Client: My target is a TlpA family protein disulfide reductase from a Gammaproteobacteria bacterium: MTERMRARWGGAALAGLLAVAGTVSAATELEGQDAPDFVLKSVSGKNLRLSEYRGDVVMLSFWASWCGECRAQLEHLGAMRERYRDAGIELLAVSLDQSARQASEGSAGARYPVLHDAGGEVGRLYDVTTMPVMVLIDRGGVVREVFEGFRRGNDEQYLTEVRALLRE

My starting design is a 76-residue minibinder: MDKALKKFLEYIQKHSDNPEAAYAKQIVYNAYSLYQRGIITKEKLLEKLEKLKKKMNSEGKKILEEFIKFMKKNEK

What site does it cover?

Consultant: Mostly loops, where the target's nonpolar W66, L96, V128 and M131 lie alongside T129, T130 and the charged E69, D127, E148 and R151. The binder meets them with helix 2, helix 3 and the connecting loop. Every structure and binding outcome here is computed, not measured.

Client: Each step builds on the parent, the best design so far. Does Q26W with K44L make the binder stickier?

Consultant: No, it is predicted to be less sticky, and the parent stays. In the parent, Q26 on helix 2 rests against target E69, and K44 on helix 3 forms a salt bridge with target D127. Leucine cannot pair with that charge, but the variant has no reliable pose to show which substitution matters.

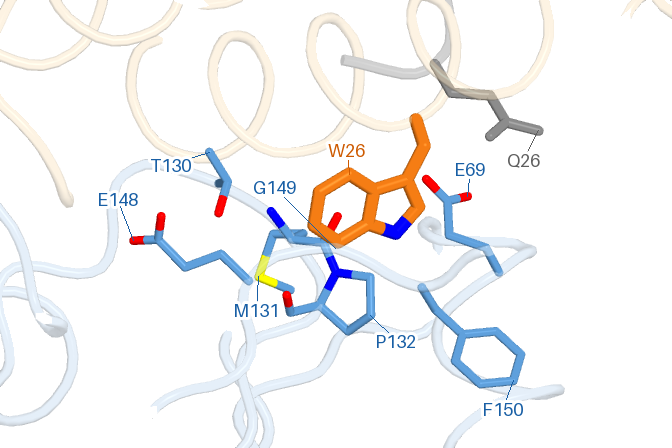
Q26W laid onto the parent's pose, with the old side chain gray, the new one orange, and target residues including E69 and M131 blue. These views use one predicted model apiece and draw its polar contacts as dashes; only those that persist from model to model count as bonds in the text.

Client: What is the net effect of S33M and I40M?

Consultant: A large predicted gain in binding, so this becomes the parent. Position 33 on helix 2 still touches target W66, and loop position 40 still touches target T129, while binder R37 adds packing against target D97. Long, flexible methionines may fit these surfaces more closely, though neither can take the credit alone.

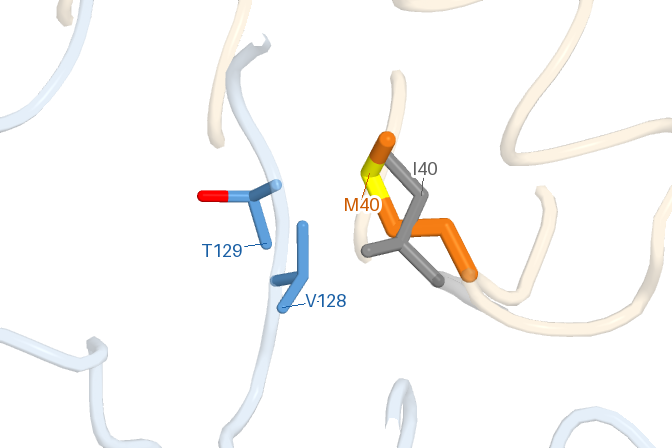
I40M beside target V128 and T129.

Client: Do Y23I, M33Y, G38D and I39T hurt binding?

Consultant: Yes, badly, in the prediction, and no dependable pose emerges. The parent's Y23 grazes target R151, and its M33 meets target W66. In its loop, the G38 backbone hydrogen-bonds to target R124, and I39 lies against target L96, G120 and G123. Replacing glycine may strain that turn, and threonine offers less nonpolar surface.

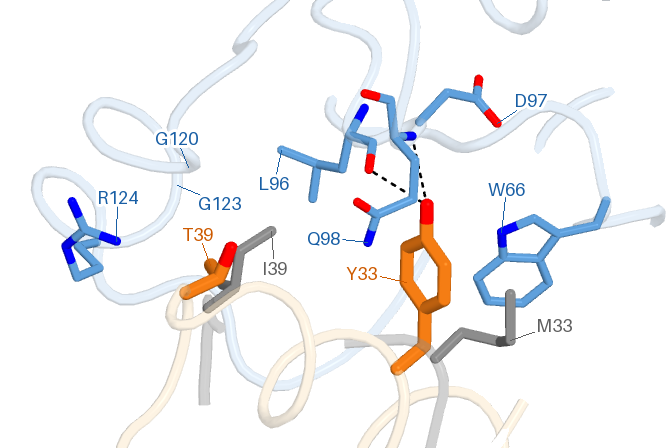
I39T and M33Y with target W66, L96, G120 and G123.

Client: What follows from L34W, R37N, I39M and M40I?

Consultant: Decline, predicted to be steep, with the binder's placement uncertain. The parent's L34 on helix 2 nestles among target W66 and V128 through M131, while its R37 hydrogen-bonds to the target backbone at L96, D97, D117 and A118. Tryptophan may be too bulky and asparagine too short. The loop substitutions could also disturb packing against target L96 and T129.

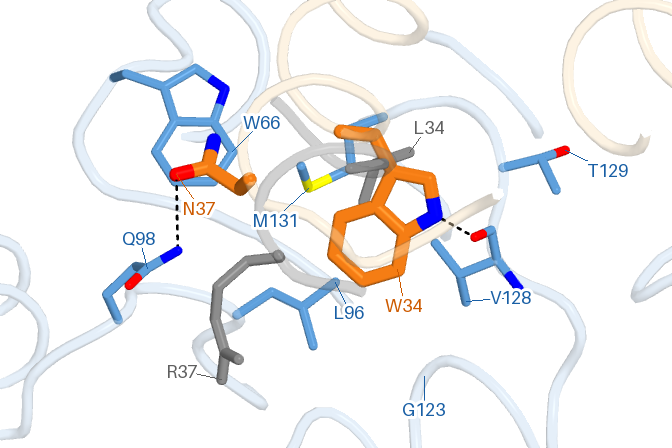
L34W and R37N with target W66, L96, Q98 and M131.

Client: Is the binder stickier with N30Q, R37H, M40Y and K48N?

Consultant: No, far less sticky as modelled. Binder H37 touches target Q98 but loses arginine's backbone bonds. The pose shifts, and binder L34 leaves target V128, T130 and M131. Binder Q30 and Y40 gain bonds to the target backbone at M131 and V128, while N48 touches target T129 without lysine's hydrogen bond. The new bonds apparently cannot repay the losses.

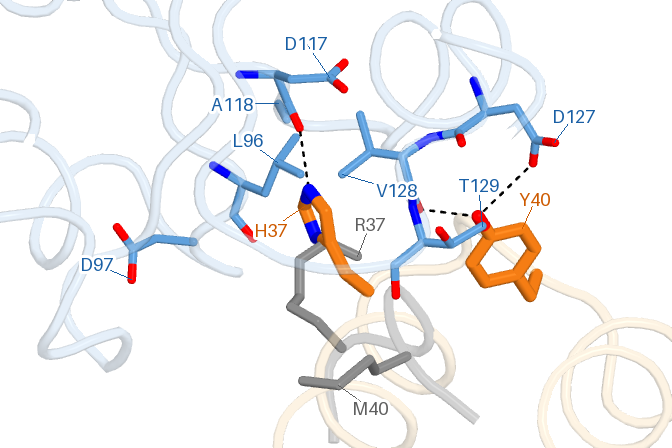
R37H and M40Y with target L96, D97, D117 and V128.

Client: What is the net result of Y23V, N30H, I39W and E47W?

Consultant: A predicted loss in binding. In a shifted pose, binder V23 meets target R151, H30 hydrogen-bonds to target E69 and M131, W39 extends to target R124, and W47 reaches target A26. However, binder Y29 leaves target W66, L34 leaves target V128, and R37 loses its bond to target L96. The added bulk may displace more useful contacts.

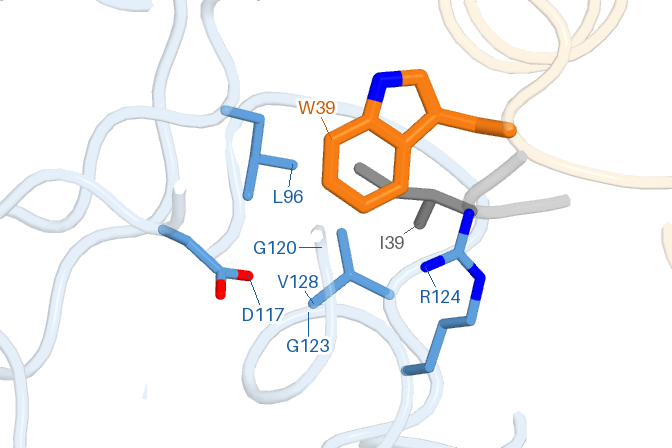
I39W with target L96, G120, G123 and R124.

Client: Does binding suffer with Q26V, N30K, M33W and M40N?

Consultant: Yes, it is expected to suffer greatly. Binder K30 gains a salt bridge to target E69, which V26 now only brushes, and N40 stays against target T129. Binder W33 spreads over target A64, W66, L96 and M131, but L34 loses target W66 and R37 stops packing against target D97. The large ring may crowd its neighbors.

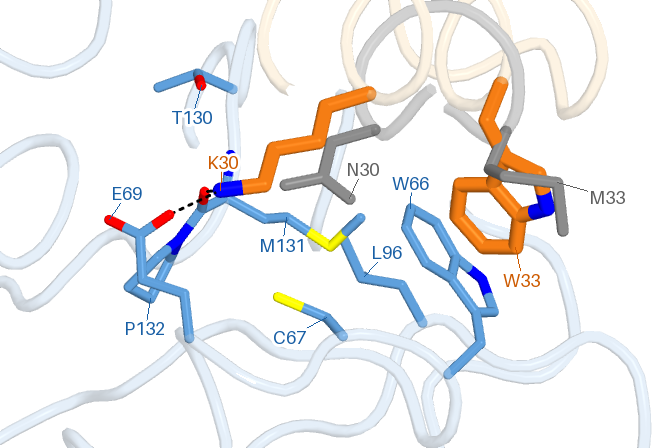
N30K and M33W with target W66, E69, L96 and M131.

Client: Give me a verdict on Y29K with A31H.

Consultant: Decline, by prediction. On helix 2, K29 keeps tyrosine's contact with target W66 and adds a bond to its backbone. Binder H31 bonds to the backbone of target T129, where alanine has no lasting contact. These gains don't explain the result.

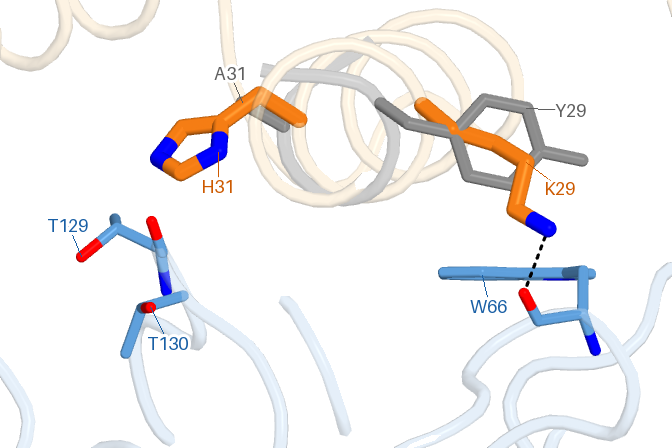
Y29K and A31H with target W66, T129 and T130.

Client: Do Q26E and M40L make it stickier?

Consultant: No, it is modelled as about equally sticky, so the parent stays. Leucine touches target T129 as methionine does. Binder E26 still meets target E69, now bringing two negative charges together, which seems tolerable in this pairing.

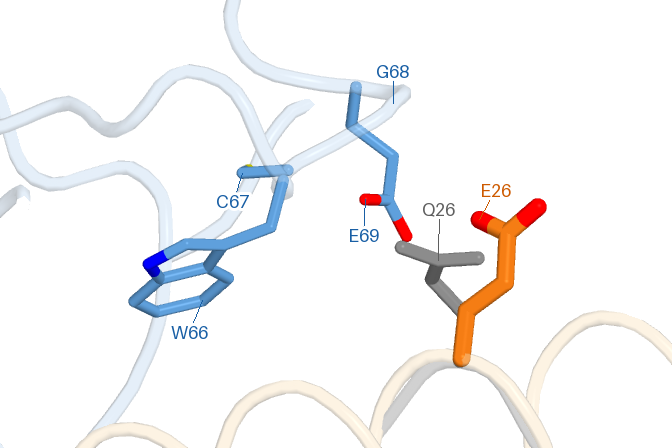
Q26E near target W66, C67, G68 and E69.

Client: What do Q26H, N30G, L34Y and R37E do on balance?

Consultant: They bring a large predicted loss, with no trustworthy pose. Histidine alters the contact with target E69, glycine removes the side chain touching target W66 and M131, and tyrosine may overfill leucine's niche. Glutamate cannot donate arginine's hydrogen bonds and may be repelled by target D97 and D117.

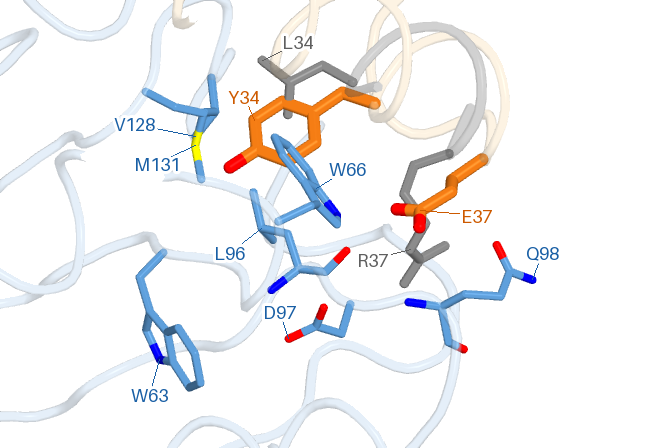
L34Y and R37E laid onto the parent's pose, with target W66, L96, D97 and M131.

Client: Do H15L, Y29K, M40Q and S58P hurt binding?

Consultant: No, they are predicted to help, and all four enter the new parent. Binder Q40 keeps methionine's packing against target T129 and adds hydrogen bonds to target D127, T129 and the V128 backbone. An amide both donates and accepts, which plausibly suits this polar stretch.

Binder K29 trades packing against target W66 for a bond to its backbone. Elsewhere, binder E20 pairs with target R151, N30 touches target C67, and L45 meets target T129. Positions 15 and 58, on helices 1 and 4, make no persistent target contact before or after, though indirect effects are possible.

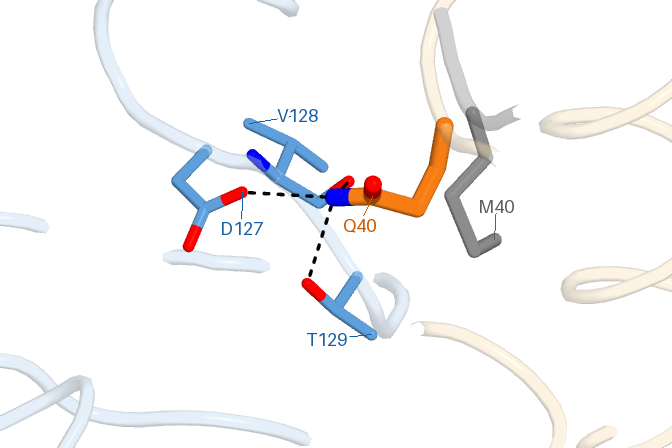
M40Q with target D127, V128 and T129.

Client: Which word sums up K29N, N30Y, L34M and L45A?

Consultant: Decline, and a large one as computed, leaving no reliable pose. The parent's K29 bonds to target W66, and its N30 fits against target W66, C67 and M131 while bonding to target E69. Tyrosine may not fit there, methionine reshapes the central leucine contact, and alanine probably falls short of target T129.

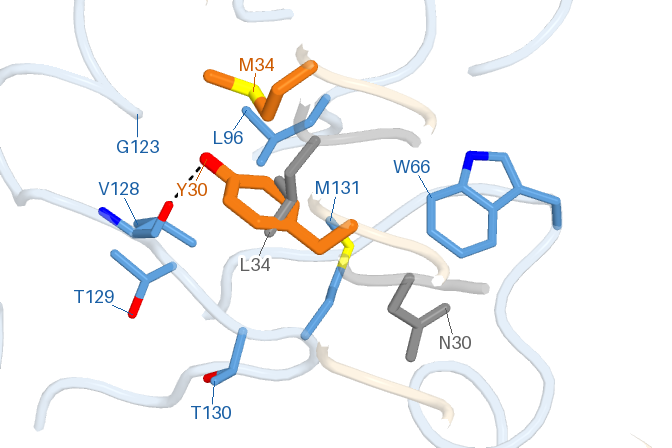
N30Y and L34M with target W66, V128, T130 and M131.

Client: Would E20K, L34K, I39T and Q40R make it stickier?

Consultant: No, the prediction is far less sticky, and the binder cannot be placed with confidence. E20K reverses the charge facing target R151, and L34K probably buries a charge beside target W66 and M131. Threonine offers target L96 less nonpolar surface, and arginine may not reproduce glutamine's bonds around target T129.

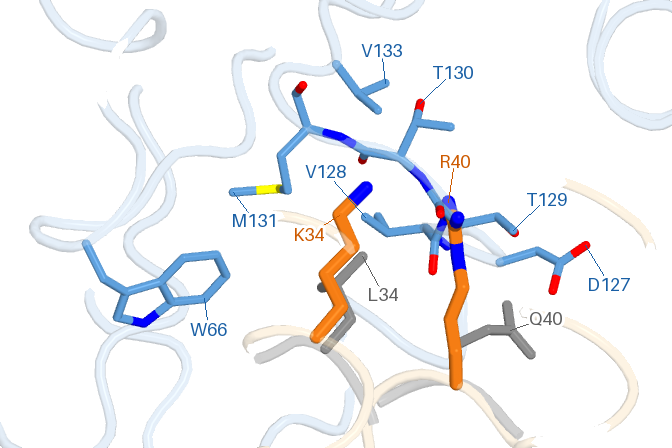
L34K and Q40R laid onto the parent's pose, with target W66, D127, T129 and M131.

Client: What is the net effect of Y23R, M33Y, K48E and K76N?

Consultant: A net loss in predicted binding. Binder E48 keeps target T129 but loses target T130 and the salt bridge to target E148. Binder R23 pairs with target E69 yet sits near positive target R151, tyrosine's former partner. Binder E20 loses its bridge to that arginine, and N30 loses target C67 and E69. Binder Y33 still meets target W66, and position 76 stays uninvolved, so disrupted charge pairing is a likely cause.

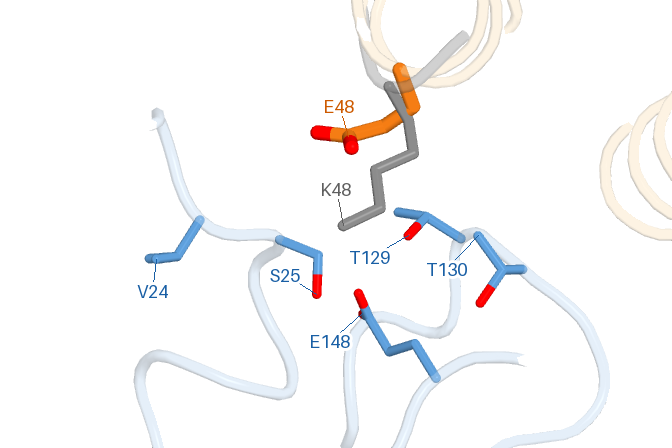
K48E with target T129, T130 and E148.

Client: Does Q40M with T41S hurt binding?

Consultant: Yes, it is predicted to hurt. Methionine still touches target T129 but gives up glutamine's hydrogen bonds, and binder L45 loses its contact with that threonine. Loop position 41 has no stable target contact either way. This supports glutamine at 40, although T41S prevents a clean comparison.

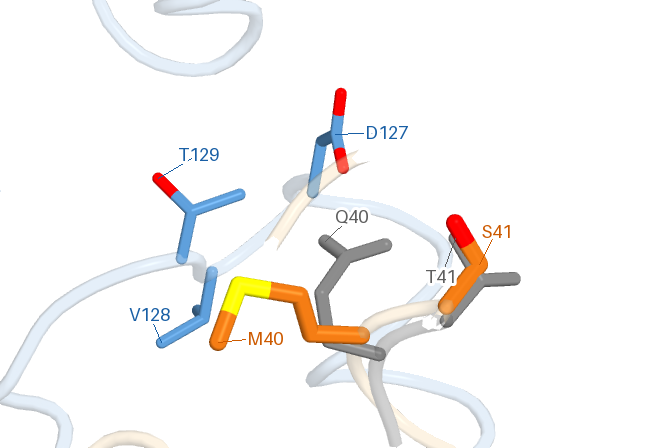
Q40M and T41S with target D127, V128 and T129.

Client: Which design comes out best overall?

Consultant: The one carrying H15L, Y29K, S33M, I40Q and S58P, which has a confidently modelled interface and is predicted to bind far better than the start: MDKALKKFLEYIQKLSDNPEAAYAKQIVKNAYMLYQRGIQTKEKLLEKLEKLKKKMNPEGKKILEEFIKFMKKNEK

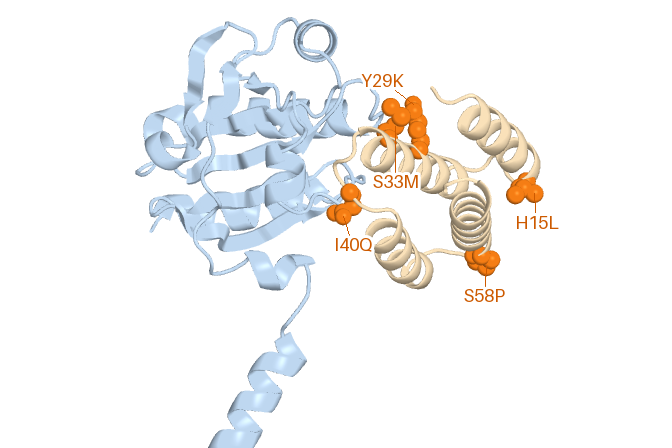
The final complex, with the target pale blue, the binder pale orange, and side chains that differ from the start as orange spheres.

Client: So what does this target want from a binder?

Consultant: The predictions favor moderately sized side chains at the center: binder N30, M33 and L34 around target W66, with I39 against target L96. They also favor hydrogen bonds into the target's loops, from arginine at 37, the backbone of G38, and glutamine at 40. Around the rim they favor complementary charges, with binder E20, K44 and K48 facing target R151, D127 and E148, respectively.

They argue against replacing binder L34 or R37, since every such variant fares far worse, and against aromatic rings at 30 or 33 and lost or reversed rim charges. Because substitutions always come in groups, these preferences are inferences. Extra contacts alone are a poor guide, especially when they pull binder L34 or R37 away from their partners.